Notebook: a three-helix minibinder against a GIY-YIG nuclease family protein

The most distinctive residue of this site is an arginine on a target helix, a long positive side chain that a binder can meet with negative charge or hydrogen bonds. The target is a GIY-YIG nuclease family protein from Bradyrhizobium, and the sequence used may be one domain of it. Nothing here has been tested at the bench; the structures and the outcomes alike are computed predictions.

Target sequence: MPPYHQRDLQRQSEVPGPLVYLISTDNPEFVKIGFTTRLEGRLKSLQTASHVEPTVHLTIPGTVSLERELHRRFEAARYNREWFRLTEEIKTFIAAEGRG

Starting binder, 93 residues: SIEEDFDIKQEKAMDALRDGEKGEIEIDDIEDTILSAKDFREYLKRVFYILEAKGLLKDKKFRRRMKRYMRKIKKLIKRLRKILKKVKKAKAQ

Folding the sequences together gives this model.
Amino acid sequence: MPPYHQRDLQRQSEVPGPLVYLISTDNPEFVKIGFTTRLEGRLKSLQTASHVEPTVHLTIPGTVSLERELHRRFEAARYNREWFRLTEEIKTFIAAEGRG
Amino acid sequence: SIEEDFDIKQEKAMDALRDGEKGEIEIDDIEDTILSAKDFREYLKRVFYILEAKGLLKDKKFRRRMKRYMRKIKKLIKRLRKILKKVKKAKAQ
């Protein structure tokens, strides 16, 4: 009987980390940078509000502090509250984090 | 830290409340703020229960602080829902 994976045991006993996400909806020129601990529920809410299937560019393990840091980092691209223009700077960030 | 994350979330909720009282916030933004706050409260509840189950909540000050954070966020959510109702009523006319 092979032992269960250490990862499975850790997940049952560990605090799950929240995610910071970068997601587009009906206008692909904009990306929402937000925080969630329930990605599936957040995607359903975004789909309901926009009437389209959201495009998930990136999810990163992180807390509210990471969300705030990304908002500051990309401030020049801010369109409204949590929505940013999907600039080359943000696309580069998405590509770099996706490789890592 | 949990304390820093709570401060950031509280400030975001308070900003939305202030904007809502001035009529300067859209329904989608209020709804998103509510969902974000509920999401963070659920996160705090999971942290609390997992640490308690593992016997890692020996500091009584930390236990009380965590419970206080959860209560404060619950109250902020209630206030945001009142603003949402008010903004929806104003837009229905």

The arginine is Arg42 of the target. In the starting model, binder Asp32 forms salt bridges with it and with target Lys32, while sitting uncomfortably near the negative Glu82. Beside this charged patch lies a greasy one, target Phe35 and Val64, covered by binder Ile8, Lys9 and Phe40. At one edge, target Arg81 is held by binder Asp19 and Asp29. At another, binder Asp39 and Tyr43 meet the target loop around Thr37. Binder helices 1 and 2 supply nearly all of these contacts. The starting design is the first reference, and each candidate is compared with the reference of its moment.

Candidate 1. When Asp19 to Tyr is introduced, the complex with the target is predicted to be weaker, though only probably so. The reference stays. Position 19 is on helix 1, where Asp19 makes a salt bridge with target Arg81. The model does not place Tyr19 reliably, so its new contacts are unknown. A likely reason is charge: tyrosine is neutral and cannot replace that salt bridge.

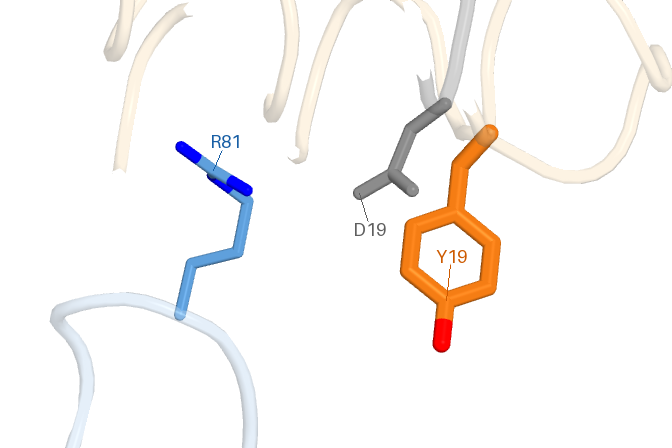
Close-up of Asp19 to Tyr, with the old side chain gray, the new one orange and target Arg81 blue. Here and below, any dashes link polar atoms that lie close in one sampled model; the description keeps to bonds found in a majority of the models.

Candidate 2. Predicted affinity for the target after Asp5 to Asn, Phe40 to Val and Tyr43 to Phe, made together: reduced. The reference stays. Asp5, on helix 1, hydrogen-bonds to target Thr63 and Ser65 and touches Val64. On helix 2, Phe40 covers Phe35 and Val64, and Tyr43 rests against Pro18 and Thr37. The new side chains are not placed with confidence. The replacements remove a charge, an aromatic ring and a hydroxyl in turn, and nothing here shows which loss matters.

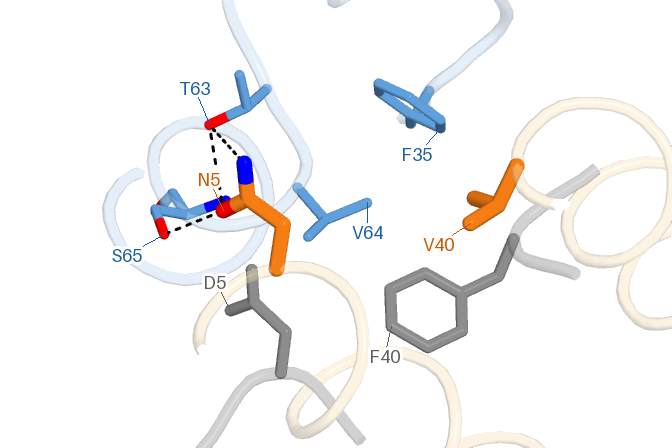
Close-up of Asp5 to Asn and Phe40 to Val, with target Phe35, Thr63, Val64 and Ser65.

Candidate 3. Under the Ser36 to Trp variant, interaction with the target is predicted to be disfavoured. The reference stays. Ser36 is on helix 2 and has only marginal contact with target Phe35. The model gives no dependable position for Trp36. Size is the plausible problem: tryptophan is far bulkier than serine, and may not fit in a place where the small residue already sits near the target.

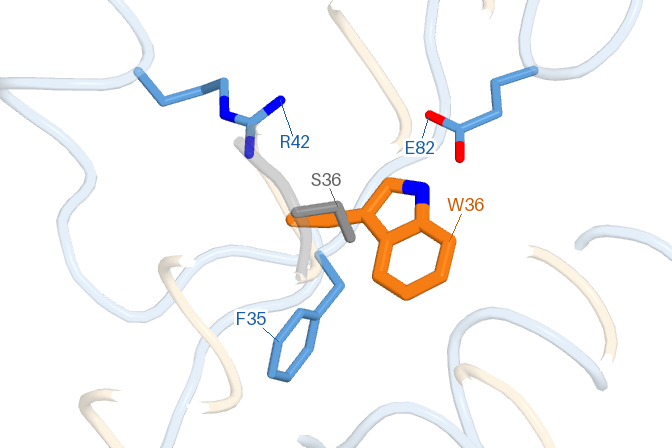
Close-up of Ser36 to Trp, the variant laid onto the earlier design's pose, with target Phe35, Arg42 and Glu82.

Candidate 4. When Ile8 to Val, Asp28 to Pro and Ile83 to Val are introduced together, the complex with the target is predicted to be tighter. This candidate becomes the reference. Val8, on helix 1, keeps the contacts of Ile8 with target Val64 and Arg68. Positions 28, on helix 2, and 83, on helix 3, have no lasting contact before or after. The binder shifts on the target, Lys9 gains a salt bridge with Glu67, and Tyr43 reaches Phe35. These gains fit the outcome, but the three replacements cannot be credited separately.

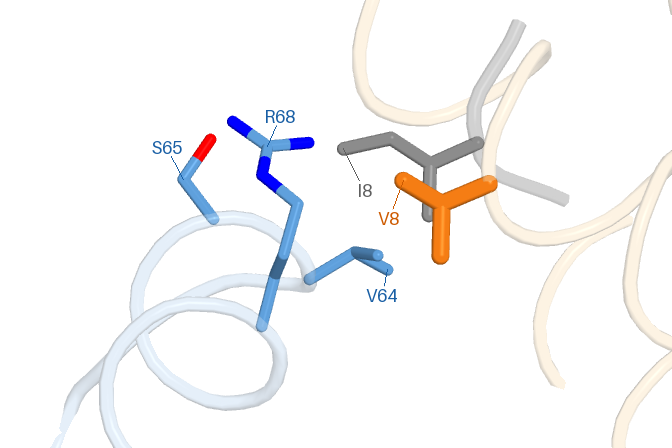
Close-up of Ile8 to Val, with target Val64, Ser65 and Arg68.

Candidate 5. Predicted affinity for the target after Asp5 to Phe: greatly reduced. The reference stays. In the reference, the Asp5 side chain hydrogen-bonds to both the side chain and the backbone of target Ser65, and also lies against Val64. Phe5 has no trustworthy position in the model. The probable reason is polarity: a phenylalanine side chain cannot make those hydrogen bonds, even though it is greasy enough for Val64.

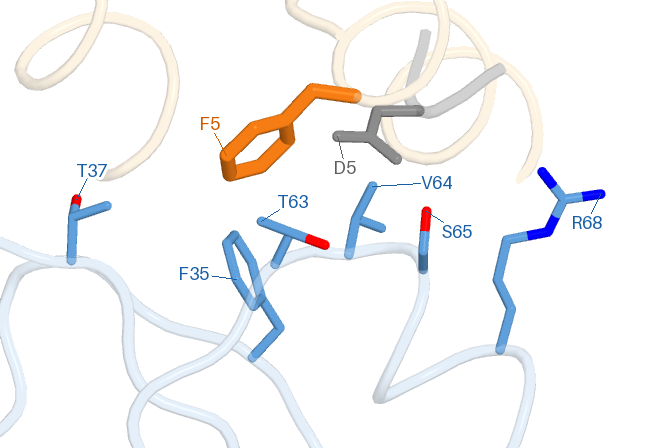
Close-up of Asp5 to Phe, with target Phe35, Thr37, Thr63, Val64, Ser65 and Arg68.

Candidate 6. Under the Ser36 to Thr variant, interaction with the target is predicted to be favoured. This candidate becomes the reference. Ser36 has only a glancing contact with target Arg42, whereas Thr36 hydrogen-bonds to it. Two neighbours on helix 2 join in, Leu35 resting against Arg42 and Asp39 forming a salt bridge with it. The fuller set of contacts around Arg42 probably accounts for the gain. Threonine adds little bulk while keeping a hydroxyl.

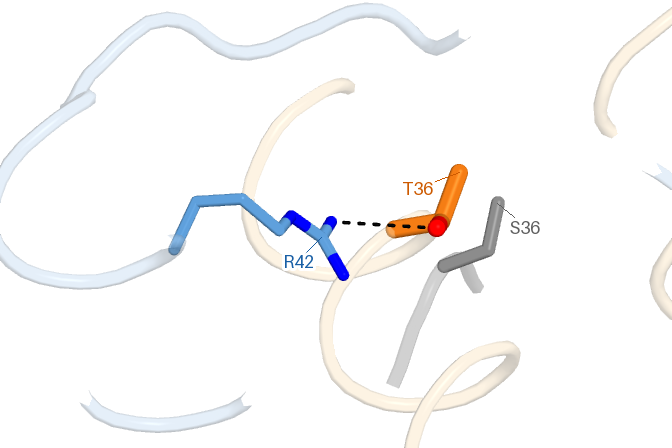
Close-up of Ser36 to Thr, with target Arg42.

Candidate 7. When Lys9 to Met is introduced, the complex with the target is predicted to be much tighter. This candidate becomes the reference. Lys9, on helix 1, touches target Val64 and has a salt bridge with Glu67. Met9 keeps the first contact and gives up the second. Elsewhere, Asp5 gains a hydrogen bond and packing with Thr63, and Glu11 gains a salt bridge with Arg68, while Leu35 loses Arg42 and Arg46 loses Val15. It seems that an uncharged, greasy side chain suits Val64 better than lysine does, enough to outweigh the lost salt bridge.

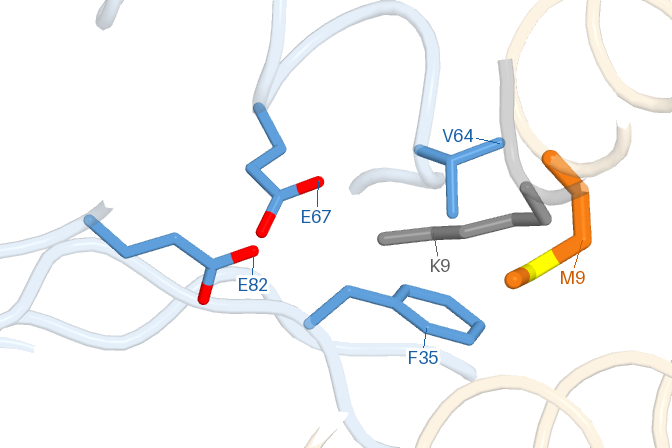
Close-up of Lys9 to Met, with target Phe35, Val64, Glu67 and Glu82.

Candidate 8. Predicted affinity for the target after Asp32 to Ser: about unchanged. The reference stays. Asp32, on helix 2, has salt bridges with target Lys32 and Arg42 but is crowded by Glu82. Ser32 keeps only a hydrogen bond to Lys32. Leu35 returns to Arg42 and Arg46 to Val15, while Asp5 leaves Val64 and Thr36 loses its hydrogen bond to Arg42. Perhaps losing the attraction is offset by losing the repulsion from Glu82.

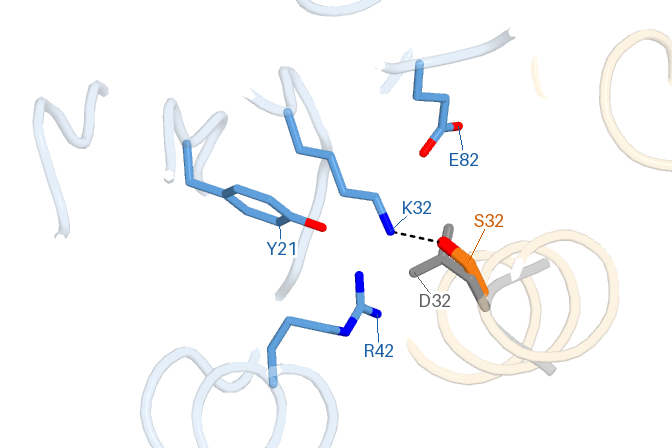
Close-up of Asp32 to Ser, with target Tyr21, Lys32, Arg42 and Glu82.

Candidate 9. Under the variant combining Asp32 to Ser, Lys38 to Met and Met70 to Ile, interaction with the target is predicted to be essentially unaffected. The reference stays. Ser32 now hydrogen-bonds to both Lys32 and Glu82 of the target. Positions 38, on helix 2, and 70, on helix 3, make no lasting contact in either form. Leu35 gains Arg42 and Thr36 gains Phe35, but Thr36 gives up its hydrogen bond to Arg42. Gains and losses appear to balance, although the separate effects stay hidden.

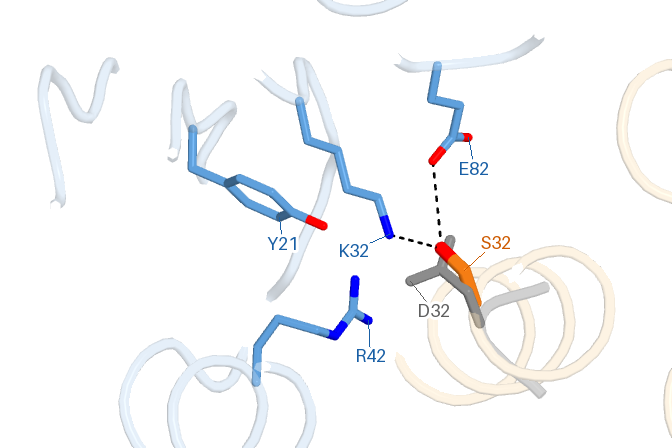
Close-up of Asp32 to Ser in the triple variant, with target Tyr21, Lys32, Arg42 and Glu82.

Candidate 10. When Leu17 to Ile is introduced, the complex with the target is predicted to be about the same. The reference stays. Position 17 is on helix 1 but has no lasting target contact with either residue. Leucine and isoleucine are alike in size and greasiness, so a neutral result is unsurprising.

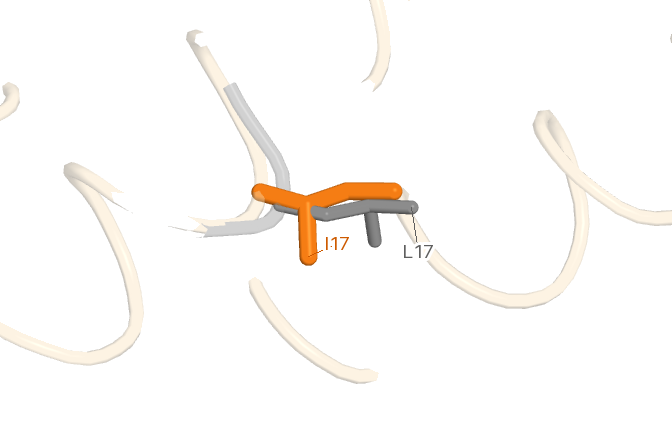
Close-up of Leu17 to Ile, with no target residue close enough to be drawn.

Candidate 11. Predicted affinity for the target after Met66 to Val: about unchanged. The reference stays. Position 66 is on helix 3 and does not meet the target before or after. One greasy side chain replaces another away from the interface, which probably explains why so little changes.

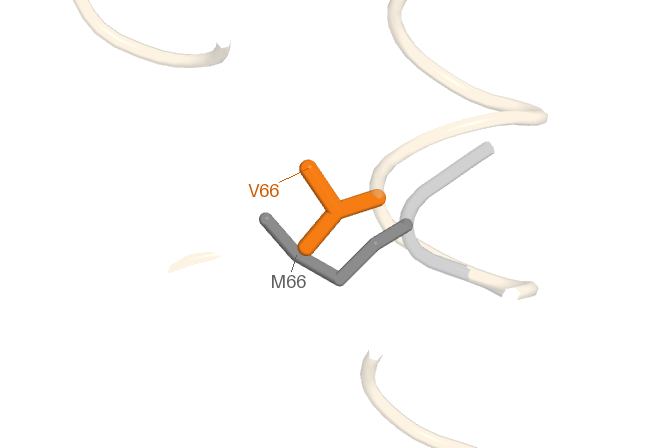
Close-up of Met66 to Val, with no target residue close enough to be drawn.

Candidate 12. Under the Ala53 to Asn variant, interaction with the target is predicted to be essentially unaffected. The reference stays. Ala53, on helix 2, lies against target Leu9, and Asn53 loses that contact, as might be expected when a polar side chain replaces a greasy one. Arg46 meanwhile gains Val15. The small alanine contact seems to contribute little.

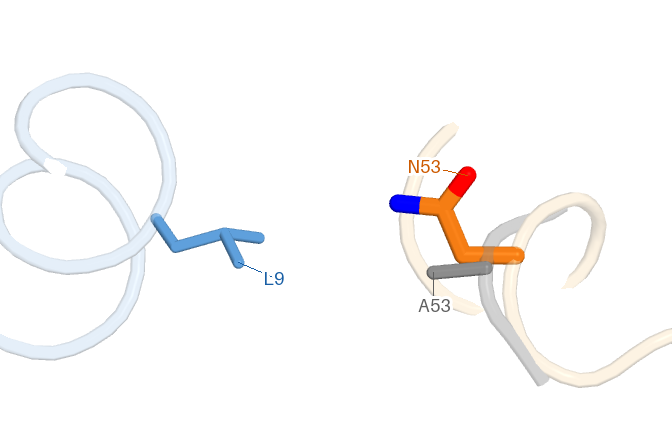
Close-up of Ala53 to Asn, with target Leu9.

Candidate 13. When Leu17 to Ile, Asp32 to Ser and Lys54 to Arg are introduced together, the complex with the target is predicted to be about the same. The reference stays. Ser32 again exchanges two salt bridges for a hydrogen bond to target Lys32. Positions 17 and 54 remain without lasting contact, and lysine to arginine preserves the charge. Leu35 gains Arg42, but Arg46 comes near the equally positive Arg38, Asp5 leaves Val64, and Thr36 loses its hydrogen bond to Arg42. The contacts alone do not explain why these losses cost nothing visible.

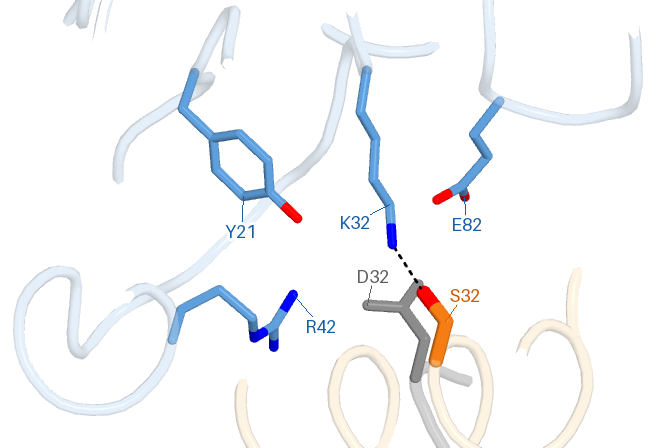
Close-up of Asp32 to Ser in this triple variant, with target Tyr21, Lys32, Arg42 and Glu82.

Candidate 14. Predicted affinity for the target after Glu42 to Arg: about unchanged. The reference stays. Glu42, on helix 2, has no lasting target contact. Arg42 of the binder gains a hydrogen bond to target Thr37 and lies against target Arg38. Those two arginines carry the same charge, so repulsion may cancel what the new contacts offer.

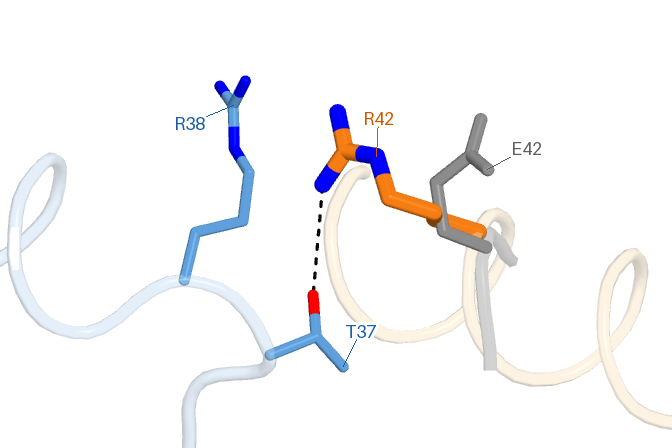
Close-up of Glu42 to Arg, with target Thr37 and Arg38.

Candidate 15. Under the Glu4 to Gln variant, interaction with the target is predicted to be essentially unaffected. The reference stays. Position 4, near the start of helix 1, only grazes target Ser65 with either side chain. The replacement removes a negative charge at nearly constant size, and with so little contact there, the charge appears to matter little.

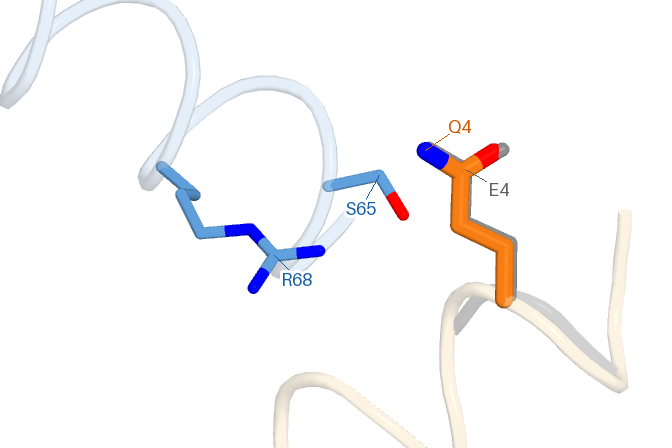
Close-up of Glu4 to Gln, with target Ser65 and Arg68.

Candidate 16. When Thr36 to Asp is introduced, the complex with the target is predicted to be about the same. The reference stays. The hydrogen bond from binder Thr36 to target Arg42 becomes a salt bridge, and Asp36 also touches Phe35. Leu35 gains Arg42 and Arg46 gains Val15, while Asp39 loses its packing against the target's own Thr36. The new negative charge also lies near Glu67 and Glu82, and that repulsion may offset the stronger attraction to Arg42.

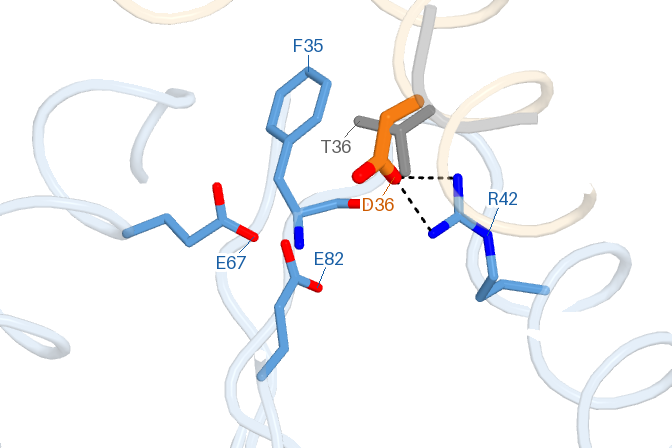
Close-up of Thr36 to Asp, with target Phe35, Arg42, Glu67 and Glu82.

Candidate 17. Predicted affinity for the target after Tyr49 to Ile: about unchanged. The reference stays. Tyr49, on helix 2, rests against target Met1, and the smaller Ile49 makes no lasting contact. Met1 is the first residue of the target chain, and such ends are often mobile, so this contact may be worth little.

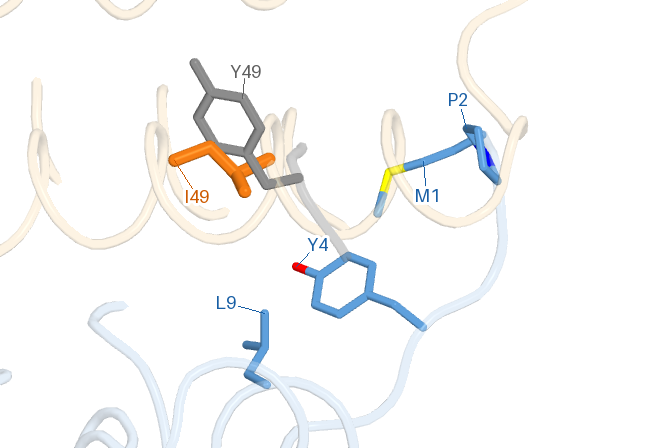
Close-up of Tyr49 to Ile, with target Met1, Pro2, Tyr4 and Leu9.

Candidate 18. Under the Leu35 to Pro variant, interaction with the target is predicted to be strongly disfavoured. The reference stays. Leu35 has only slight contact with target Arg42 and Ser45, and Pro35 keeps a slight contact with Arg42. Asp5 loses Val64, and Thr36 loses its hydrogen bond to Arg42. The direct contacts are too small to explain so large a drop. More probably, proline disturbs helix 2, which carries much of the interface.

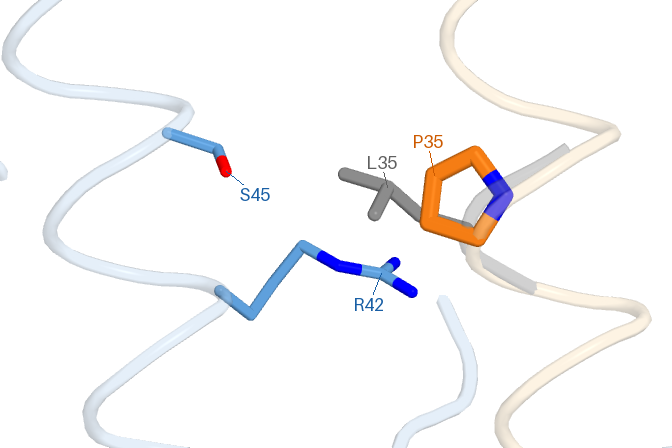
Close-up of Leu35 to Pro, with target Arg42 and Ser45.

The best design overall is therefore the reference set by candidate 7. It differs from the start by Ile8 to Val, Lys9 to Met, Asp28 to Pro, Ser36 to Thr and Ile83 to Val, and its predicted binding is much stronger than the starting design's.

Final binder: SIEEDFDVMQEKAMDALRDGEKGEIEIPDIEDTILTAKDFREYLKRVFYILEAKGLLKDKKFRRRMKRYMRKIKKLIKRLRKVLKKVKKAKAQ

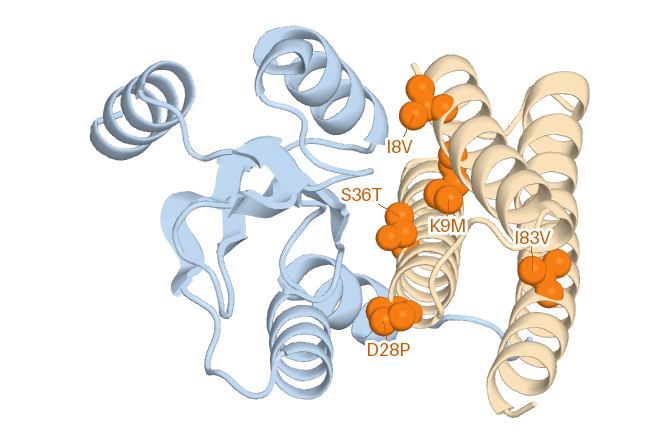
The whole final complex, target pale blue and binder pale orange, with side chains that differ from the start as orange spheres.

What this target wants from a binder, as far as the predictions go, is a greasy center framed by well-placed polar and charged groups. Over target Val64, position 9 favors methionine over lysine, the clearest single gain. Position 8 accepts valine, though its own share in the joint improvement is unknown. Phe40 covers Phe35 and Val64, and Tyr43 sits by Pro18 and Thr63. Keeping both aromatics is prudent, but they were changed only together with Asp5, so their individual worth is unproven.

Position 5 favors aspartate, which hydrogen-bonds to Thr63 and Ser65; phenylalanine is strongly disfavored there, and asparagine appears only in a weaker triple variant. Around target Arg42, position 36 favors a small side chain that can pair with the arginine: threonine is predicted to beat serine, aspartate does about as well as threonine, and tryptophan does worse. Asp39 also bridges Arg42 in the final model, but was never varied. Position 32 tolerates aspartate or serine, so its salt bridges do not look essential. At target Arg81, Asp19 is probably better kept than exchanged for tyrosine.

The predictions also favor avoiding proline at position 35, within helix 2, although proline at position 28 was accepted as part of a joint change. Extra charge deserves care, because the target sets Glu67 and Glu82 close to its arginines and lysine, and a new charge can meet repulsion along with attraction. Positions 4, 17, 42, 49, 53 and 66 each tolerate the single replacement tried, which leaves them freer for other design needs.